# Substitutions in a nanobody against a winged helix-turn-helix protein

The starting design is a 120-residue nanobody that sits on a winged helix-turn-helix domain-containing protein from Methanobrevibacter sp., making contact through CDR2, CDR3 and its framework.

Target: MQNNSQCSWVLNYLKKNQKGLTSMRAFCFKRITRLSSIIYNLRQKGYLIHTFKEPNTLIRGTHARYVLLKDEPELFI

Starting design: QVQLVESGGGLVQAGGSLRLSCAASGSTLSNYQLGWYRQAPGKQREVVATSYDDDETNYADSVKGRFTISRDNDKNTVDLQMNNLKPEDTADYYCRAIEFISYGGYYSYWGQGTQVTVSS

Here is the predicted structure of the unmutated complex.
Amino acid sequence: MQNNSQCSWVLNYLKKNQKGLTSMRAFCFKRITRLSSIIYNLRQKGYLIHTFKEPNTLIRGTHARYVLLKDEPELFI
Amino acid sequence: QVQLVESGGGLVQAGGSLRLSCAASGSTLSNYQLGWYRQAPGKQREVVATSYDDDETNYADSVKGRFTISRDNDKNTVDLQMNNLKPEDTADYYCRAIEFISYGGYYSYWGQGTQVTVSS
């Protein structure tokens, strides 16, 4: 259950920050706990968002970094 | 550089099934965002299904529950299983691969297309 203000915040953040957004930063800045669900909804709206898998800094494993490739959605109507 | 070739299109009766396949050459698809798009006569091209490199998928509302995108990195293919086909699904179907270059941009590659006709 995401509200429109979290979705709008994520989209605006991605437009302003070409290196993208991680779940840790989304939580720290806006207390977003389900960033992947917000990304799913933005992708449904036609936004071209890439996922980078990056190594974690302090523990083993990887995390996702989401990058918006262009500001406008692809609306092939 | 990657080249994409679609196959599996044809004529099918409403309610039937088809499986489209997109074979890639020139590069492996493991790091690509892959998608199927379609364009009906007189309409703009639309996204049908997308497979992301983190194994997430998205579908157009009009095909949810009927179509399934899948990729096979060993065969270097991305497929679209289309079930319960409707006349509205009649279109040219195109495979797309998006290659990401870190934070410096992206390239988009398209196949030639394969035609699907669904008769009532």

Numbering is sequential along each chain and follows no antibody scheme. All structures and binding changes are computed, not measured in the lab.

In CDR2, Tyr52, Asp54 and Asn58 meet target Arg43, Thr51, Tyr40 and Gln44. In CDR3, Arg96 forms a salt bridge with target Glu74, while Ile98, Phe100, Tyr103 and Tyr106 cover the target's strands and nearby loops. The framework rests against target Phe76 and Ile77. Each candidate is made from the running best, initially this design, and substitutions always refer to the binder.

## Tyr59→Phe

Tyr59 in CDR2 only grazes target Gln44. With Phe in place, the binder is predicted to roughly match the running best, so Tyr stays. Phe59 hydrogen-bonds to that glutamine through its backbone, which suggests the tyrosine hydroxyl contributes little.

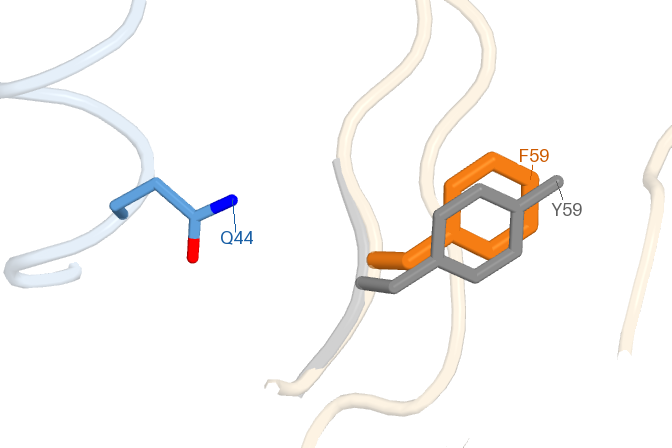
Tyr59→Phe beside target Gln44, with the old side chain in gray, the new one in orange and the target in blue. Only one of the repeated predictions is pictured each time, with dashes for its possible hydrogen bonds; the description keeps to bonds found in a majority of the models.

## Glu56→Thr, Arg96→Tyr and Tyr103→Asp

Glu56 brushes target Arg43, and Arg96 pairs with target Glu74. Tyr103 packs against target Gln18, Lys19, Phe52, Arg65 and Val67 and hydrogen-bonds to Glu54. Against the running best, this candidate is predicted to be far weaker and is dropped. No reliable pose emerges. Losing both a salt bridge and a broadly packed ring is a plausible cause.

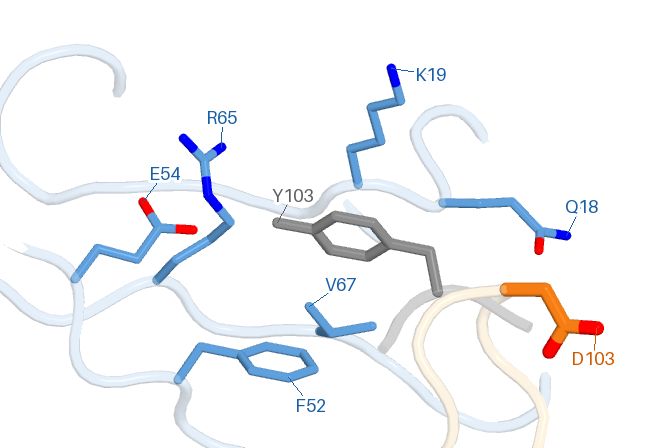
Tyr103→Asp overlaid on the earlier pose, near target Gln18, Lys19, Phe52 and Val67.

## Asp53→Ser

Asp53 in CDR2 lightly touches target His50, Thr51 and Lys53. Predicted binding after the change to Ser improves greatly, and this candidate becomes the running best. Ser53 hydrogen-bonds to the backbone of target Thr51. Elsewhere, binder Glu56 gains a salt bridge with target Arg43, and binder Gln44 packs against target Phe76. A small hydroxyl probably suits this strand better than a carboxylate, which is costly to desolvate and cannot donate a hydrogen bond.

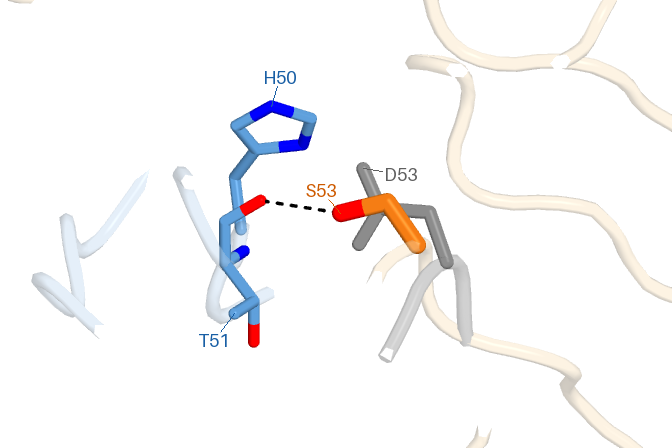
Asp53→Ser beside target His50 and Thr51.

## Tyr52→Leu, Tyr59→Phe and Tyr103→Phe

Tyr52 lies against target Arg43, the Tyr59 backbone bonds to target Gln44, and Tyr103 contacts target Gln18 and Lys19. With these substitutions, the binder is expected to fall far short of the running best, and they are discarded. Its placement is uncertain. Since Phe59 alone was tolerated earlier, the lost ring at 52 or the lost hydroxyl at 103 is the likelier cause.

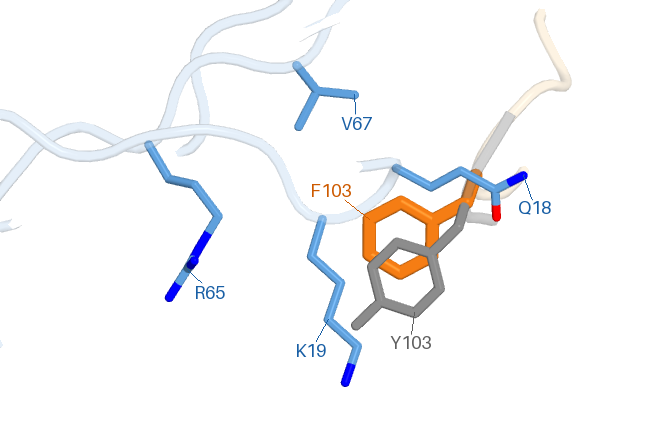
Tyr103→Phe near target Gln18, Lys19, Arg65 and Val67.

## Tyr52→Asp, Ser53→Arg and Phe100→Thr

Tyr52 contacts target Arg43, Ser53 bonds to the target Thr51 backbone, and Phe100 covers target His50, Phe52 and Leu69. Relative to the running best, predicted binding is much weaker, with no dependable pose, and none is kept. Removing aromatic surface while putting a long side chain at 53 may spoil the fit along the strand.

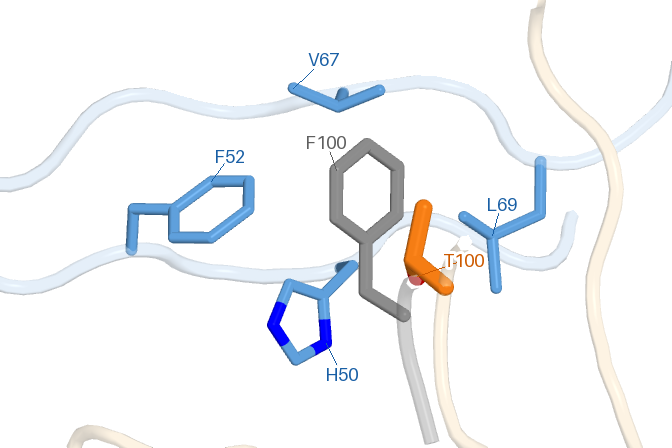
Phe100→Thr overlaid on the earlier pose, near target His50, Phe52 and Leu69.

## Gln33→Tyr, Asp54→Glu and Asn58→Glu

Gln33 in CDR1 skims target Leu48, Ile49 and His50. Asp54 rests on target Thr51 and Lys53, and Asn58 on target Tyr40 and Arg43. Computed binding after these substitutions falls sharply, and they are set aside. The complex is not confidently modelled. All three side chains grow, so crowding is one possible explanation.

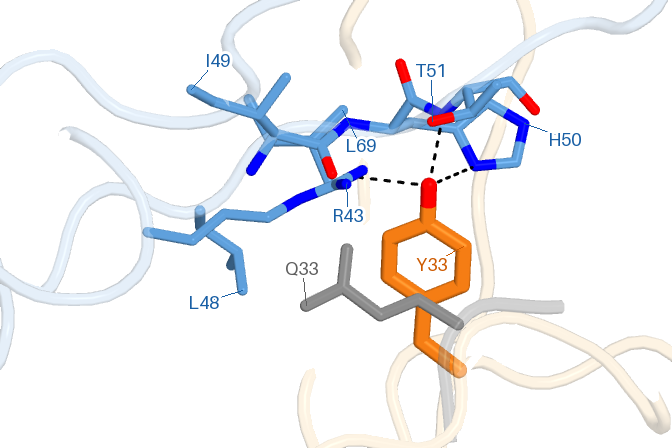
Gln33→Tyr near target Leu48, Ile49 and His50.

## Asn58→Thr, Phe100→Ile and Ser108→Glu

Asn58 touches target Tyr40 and Arg43, Phe100 sits on target His50, Phe52 and Leu69, and Ser108 in CDR3 has no lasting contact. So altered, the binder is predicted to badly underperform the running best, which stands. Ile100 keeps the same partners, and Glu108 still has none. Thr58 retains Tyr40 but loses Arg43, and binder Gln44 leaves target Phe76. These losses may contribute, though no substitution is isolated.

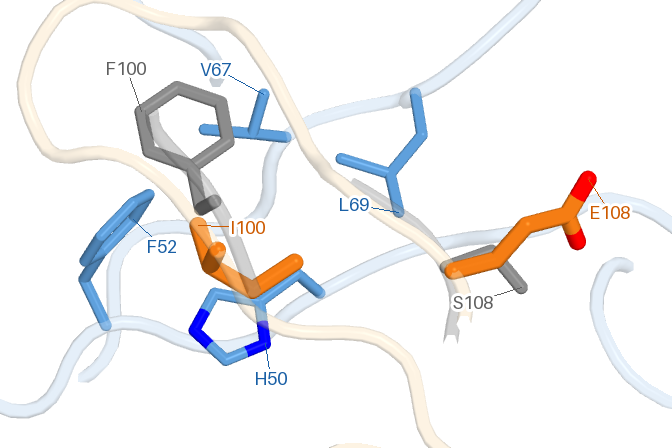
Phe100→Ile and Ser108→Glu, with target His50, Phe52, Val67 and Leu69.

## Tyr52→Met, Asp54→Val and Tyr59→Glu

These CDR2 residues contact the target at Arg43, at Thr51 and Lys53, and at Gln44, respectively. Compared with the running best, the candidate is computed to be far weaker and is dropped. It finds no convincing pose. Losing the ring beside target Arg43 and the acid beside target Lys53 may leave this basic surface poorly matched.

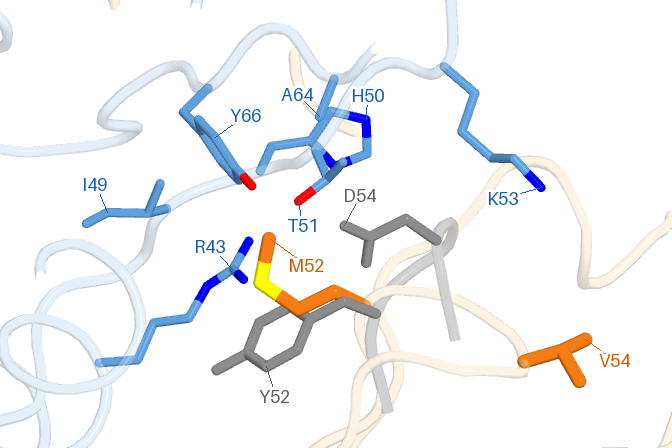
Tyr52→Met and Asp54→Val overlaid on the earlier pose, near target Arg43, Thr51 and Lys53.

## Asn31→Lys, Ser53→Trp and Arg96→Asn

Asn31 in CDR1 grazes target His50, Ser53 bonds to the target Thr51 backbone, and Arg96 pairs with target Glu74. Predicted binding after these substitutions is greatly reduced, and none is retained. The pose is unresolved. Trp may be too large for the serine's place, and Asn cannot form the salt bridge.

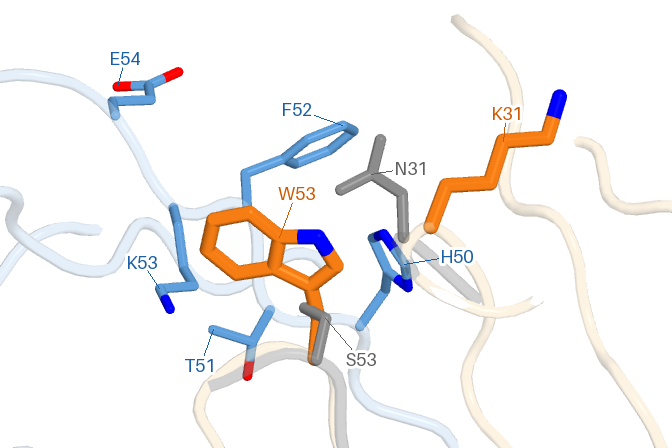
Ser53→Trp and Asn31→Lys overlaid on the earlier pose, near target His50, Thr51 and Phe52.

## Arg96→Lys

Arg96 in CDR3 forms the salt bridge with target Glu74. With Lys in place, the binder is predicted to trail the running best by a wide margin, so Arg stays. Lys96 still makes the bridge, so the contacts do not explain the loss. Arginine's flat guanidinium group, with its richer hydrogen bonding, may supply something that charge alone does not.

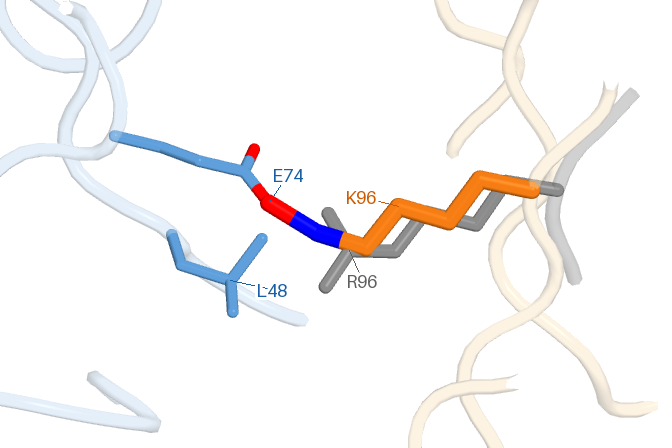
Arg96→Lys near target Leu48 and Glu74.

## Glu56→Arg, Arg96→Phe and Ile98→Ser

Glu56 pairs with target Arg43, Arg96 pairs with target Glu74, and Ile98 packs against target Leu48. Against the running best, predicted binding is far weaker, and the set is discarded. No trustworthy pose is found. The substitutions remove the charge pairs, shrink a hydrophobic side chain and put a positive charge near target Arg43, any of which could contribute.

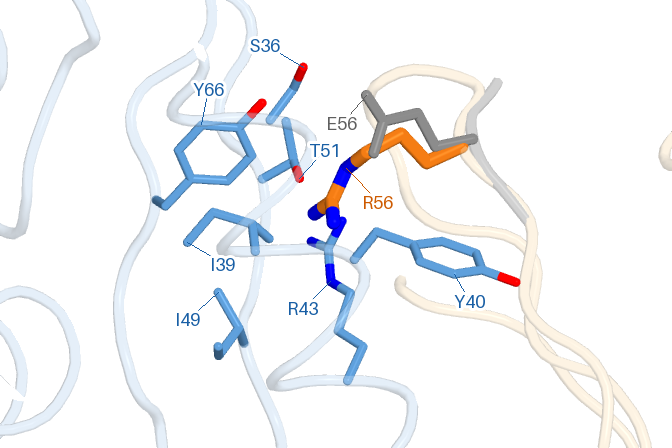
Glu56→Arg overlaid on the earlier pose, near target Tyr40, Arg43 and Thr51.

## Asn31→Asp, Tyr52→Phe and Gly104→Arg

Asn31 brushes target His50, Tyr52 lies on target Arg43, and Gly104 in CDR3 just reaches target Gln18. Modelled binding after these substitutions improves, and all three enter the running best. Asp31 and Phe52 keep their predecessors' contacts. Arg104 packs against target Gln18, forms a salt bridge with target Asp71, and hydrogen-bonds to the target backbone at Leu14, Lys15 and Leu68. A long, positive donor suits carbonyls and a carboxylate, although the gain belongs to the set as a whole.

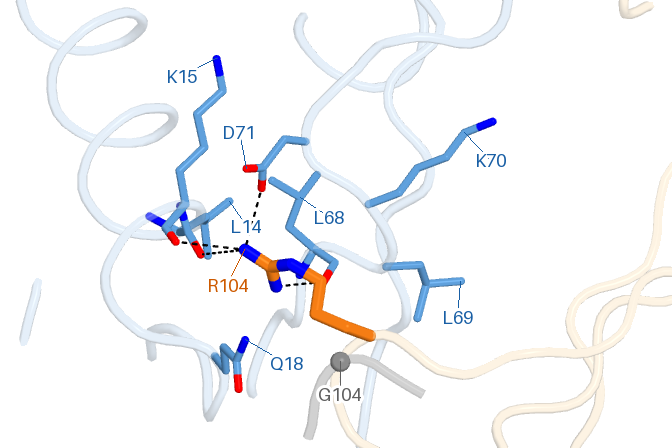
Gly104→Arg among target Leu14, Lys15, Gln18, Leu68 and Asp71.

## Phe100→Asp, Tyr103→Trp and Arg104→Trp

Phe100 covers target His50, Phe52 and Leu69. Tyr103 contacts target Gln18, Lys19, Arg65 and Val67, and Arg104 holds its polar network around target Asp71. With these substitutions, the binder is expected to fall far below the running best, which is kept. Its position is uncertain. Asp probably suits the largely hydrophobic patch poorly, and Trp104 cannot replace the salt bridge.

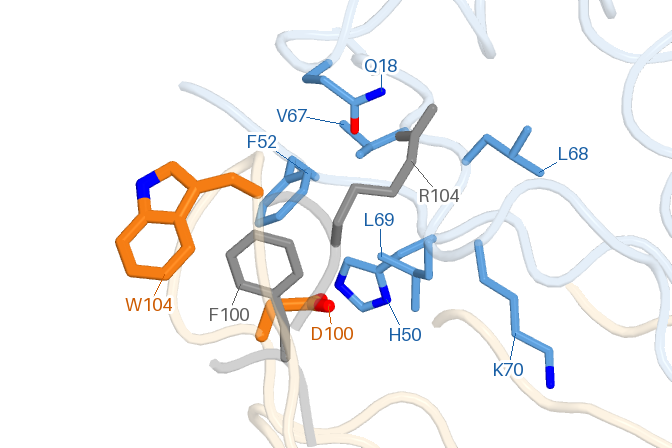
Arg104→Trp and Phe100→Asp near target Gln18, His50, Phe52 and Leu69.

## Phe52→Leu

Binder Phe52 rests against target Arg43. Relative to the running best, the Leu variant is predicted to be much weaker, so Phe stays. Leu52 still touches the arginine, but binder Gln33 loses a hydrogen bond to the target Ile49 backbone, and binder Glu56 loses its hold on target Thr51. A flat ring may both stack better on arginine and position neighboring residues.

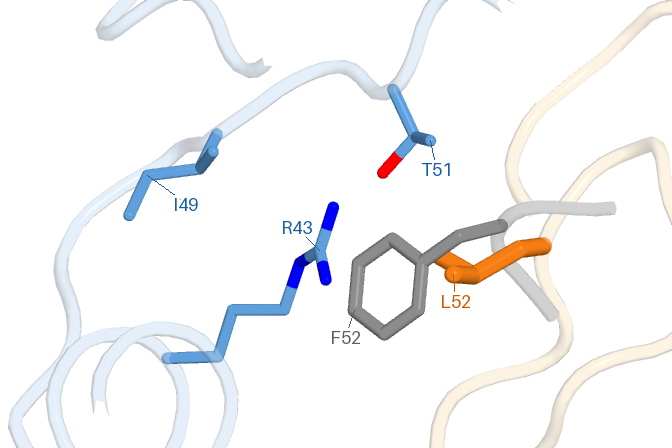
Phe52→Leu near target Arg43, Ile49 and Thr51.

## Gln33→Ile, Glu56→Gly and Gly105→Arg

Gln33 bonds to the target Ile49 backbone, Glu56 engages target Arg43 and Thr51, and Gly105 in CDR3 has no persistent contact. Predicted binding after these substitutions improves, and the candidate becomes the running best.

Ile33 packs against target His50, while neither Gly56 nor Arg105 holds a contact. Binder Asp54 takes over the salt bridge to Arg43 and the hydrogen bond to Thr51, and binder Val47 pairs backbones with target Leu75. Binder Lys64 loses target Tyr40, and binder Tyr106 loses target Leu48. The interface seems to resettle favorably, but no single substitution can be credited.

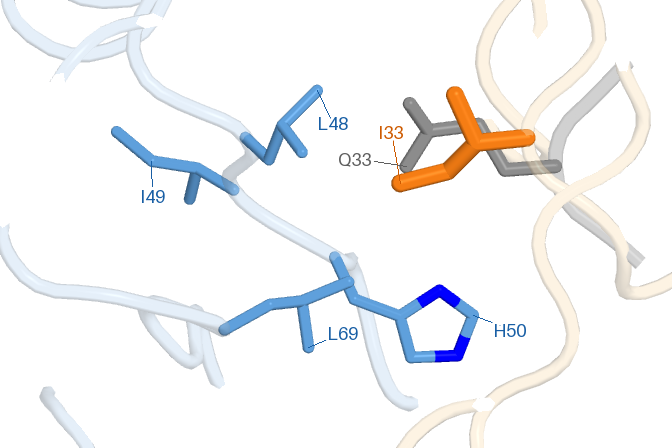
Gln33→Ile near target Leu48, Ile49 and His50.

## Phe52→Glu, Asp54→Gln and Arg104→Trp

Binder Phe52 packs against target Arg43 and Ile49, Asp54 engages target Arg43 and Thr51, and Arg104 reaches target Lys15, Gln18 and Asp71. Carrying these substitutions, the binder is predicted to lag far behind the running best, and they are dropped. No reliable pose results. Glu52 could in principle pair with Arg43, but apparently cannot offset losing the ring and the existing salt bridges.

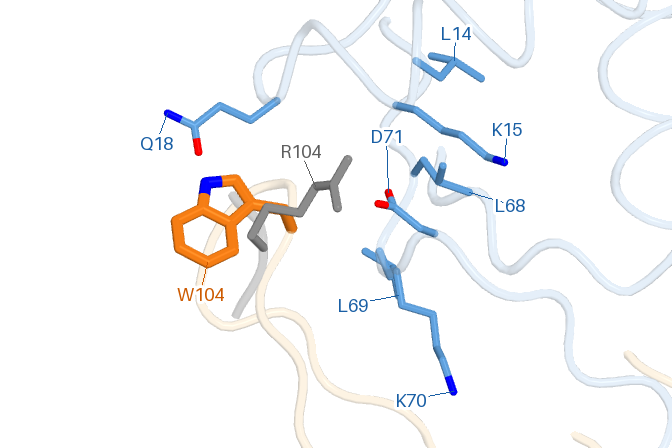
Arg104→Trp overlaid on the earlier pose, near target Lys15, Gln18 and Asp71.

## Phe100→Ile

Phe100 sits on target His50, Phe52 and Leu69. Against the running best, the Ile variant is computed to be about equivalent, and Phe is retained. Ile100 keeps those partners, although binder Tyr103 loses target Gln18. The patch seems to need hydrophobic bulk more than a ring, which points to Thr58 or Glu108 as the trouble in the earlier Ile100 candidate.

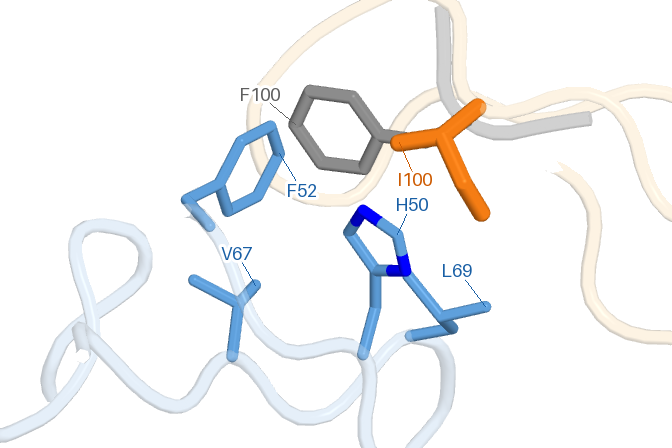
Phe100→Ile near target His50, Phe52 and Leu69.

## Tyr103→Trp

Tyr103 packs against target Gln18, Lys19 and Val67. Predicted binding after the change to Trp is reduced, so Tyr stays. Trp103 keeps those contacts and adds target Phe52, leaving the decline unexplained. The larger ring may simply fit less comfortably.

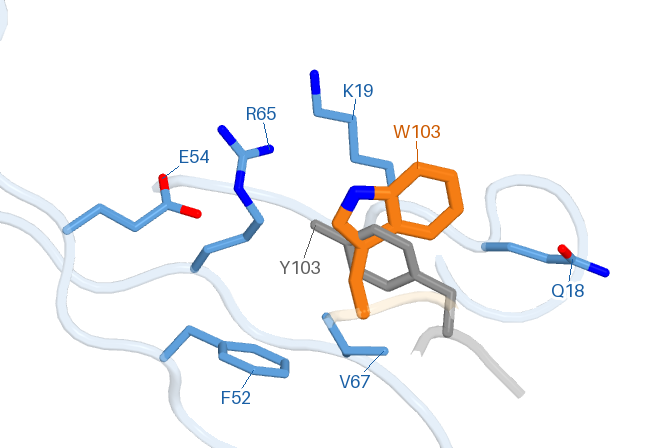
Tyr103→Trp near target Gln18, Lys19, Phe52 and Val67.

## The final design

The best design overall carries Asn31→Asp, Gln33→Ile, Tyr52→Phe, Asp53→Ser, Glu56→Gly, Gly104→Arg and Gly105→Arg. It is predicted to bind far more strongly than the start, with a confidently modelled interface.

Final design: QVQLVESGGGLVQAGGSLRLSCAASGSTLSDYILGWYRQAPGKQREVVATSFSDDGTNYADSVKGRFTISRDNDKNTVDLQMNNLKPEDTADYYCRAIEFISYRRYYSYWGQGTQVTVSS

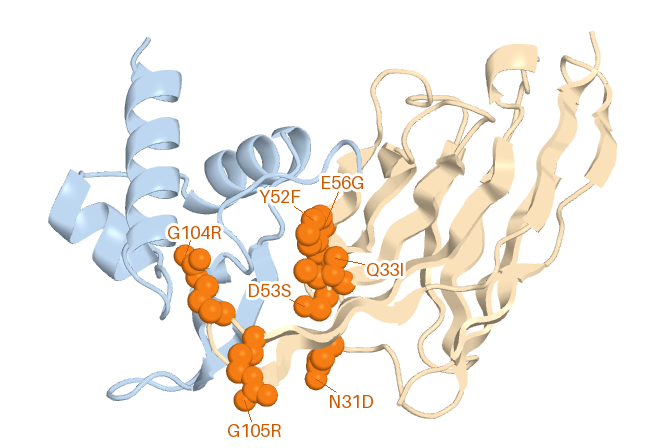
The final complex, with the target in pale blue, the binder in pale orange and side chains that differ from the start as orange spheres.

## What this target wants from a binder

In CDR2, the predictions favor an aromatic ring at 52 and an acid against target Arg43, the latter supplied finally by Asp54. Asn58 holds target Tyr40 and Gln44. Small, neutral Ser is favored at 53, although its early hydrogen bond is not among the final contacts.

In CDR3, they favor Arg96 opposite target Glu74, and hydrophobic residues at 98 and 100 over target Leu48, His50, Phe52 and Leu69. Tyr is preferred at 103, and Arg104, introduced with other substitutions, reaches target Asp71 and the Lys15 backbone. Binder Ile33 adds packing on target His50, while the framework holds target Leu75, Phe76 and Ile77.

The predictions argue most directly against Leu52, Asp53, Lys96 and Trp103 in the binder, each compared singly. Bulky residues at 53, polar ones at 100 and Trp104 also accompany large predicted losses, but only in combinations. Keeping or adding contacts does not by itself ensure equal or stronger predicted binding.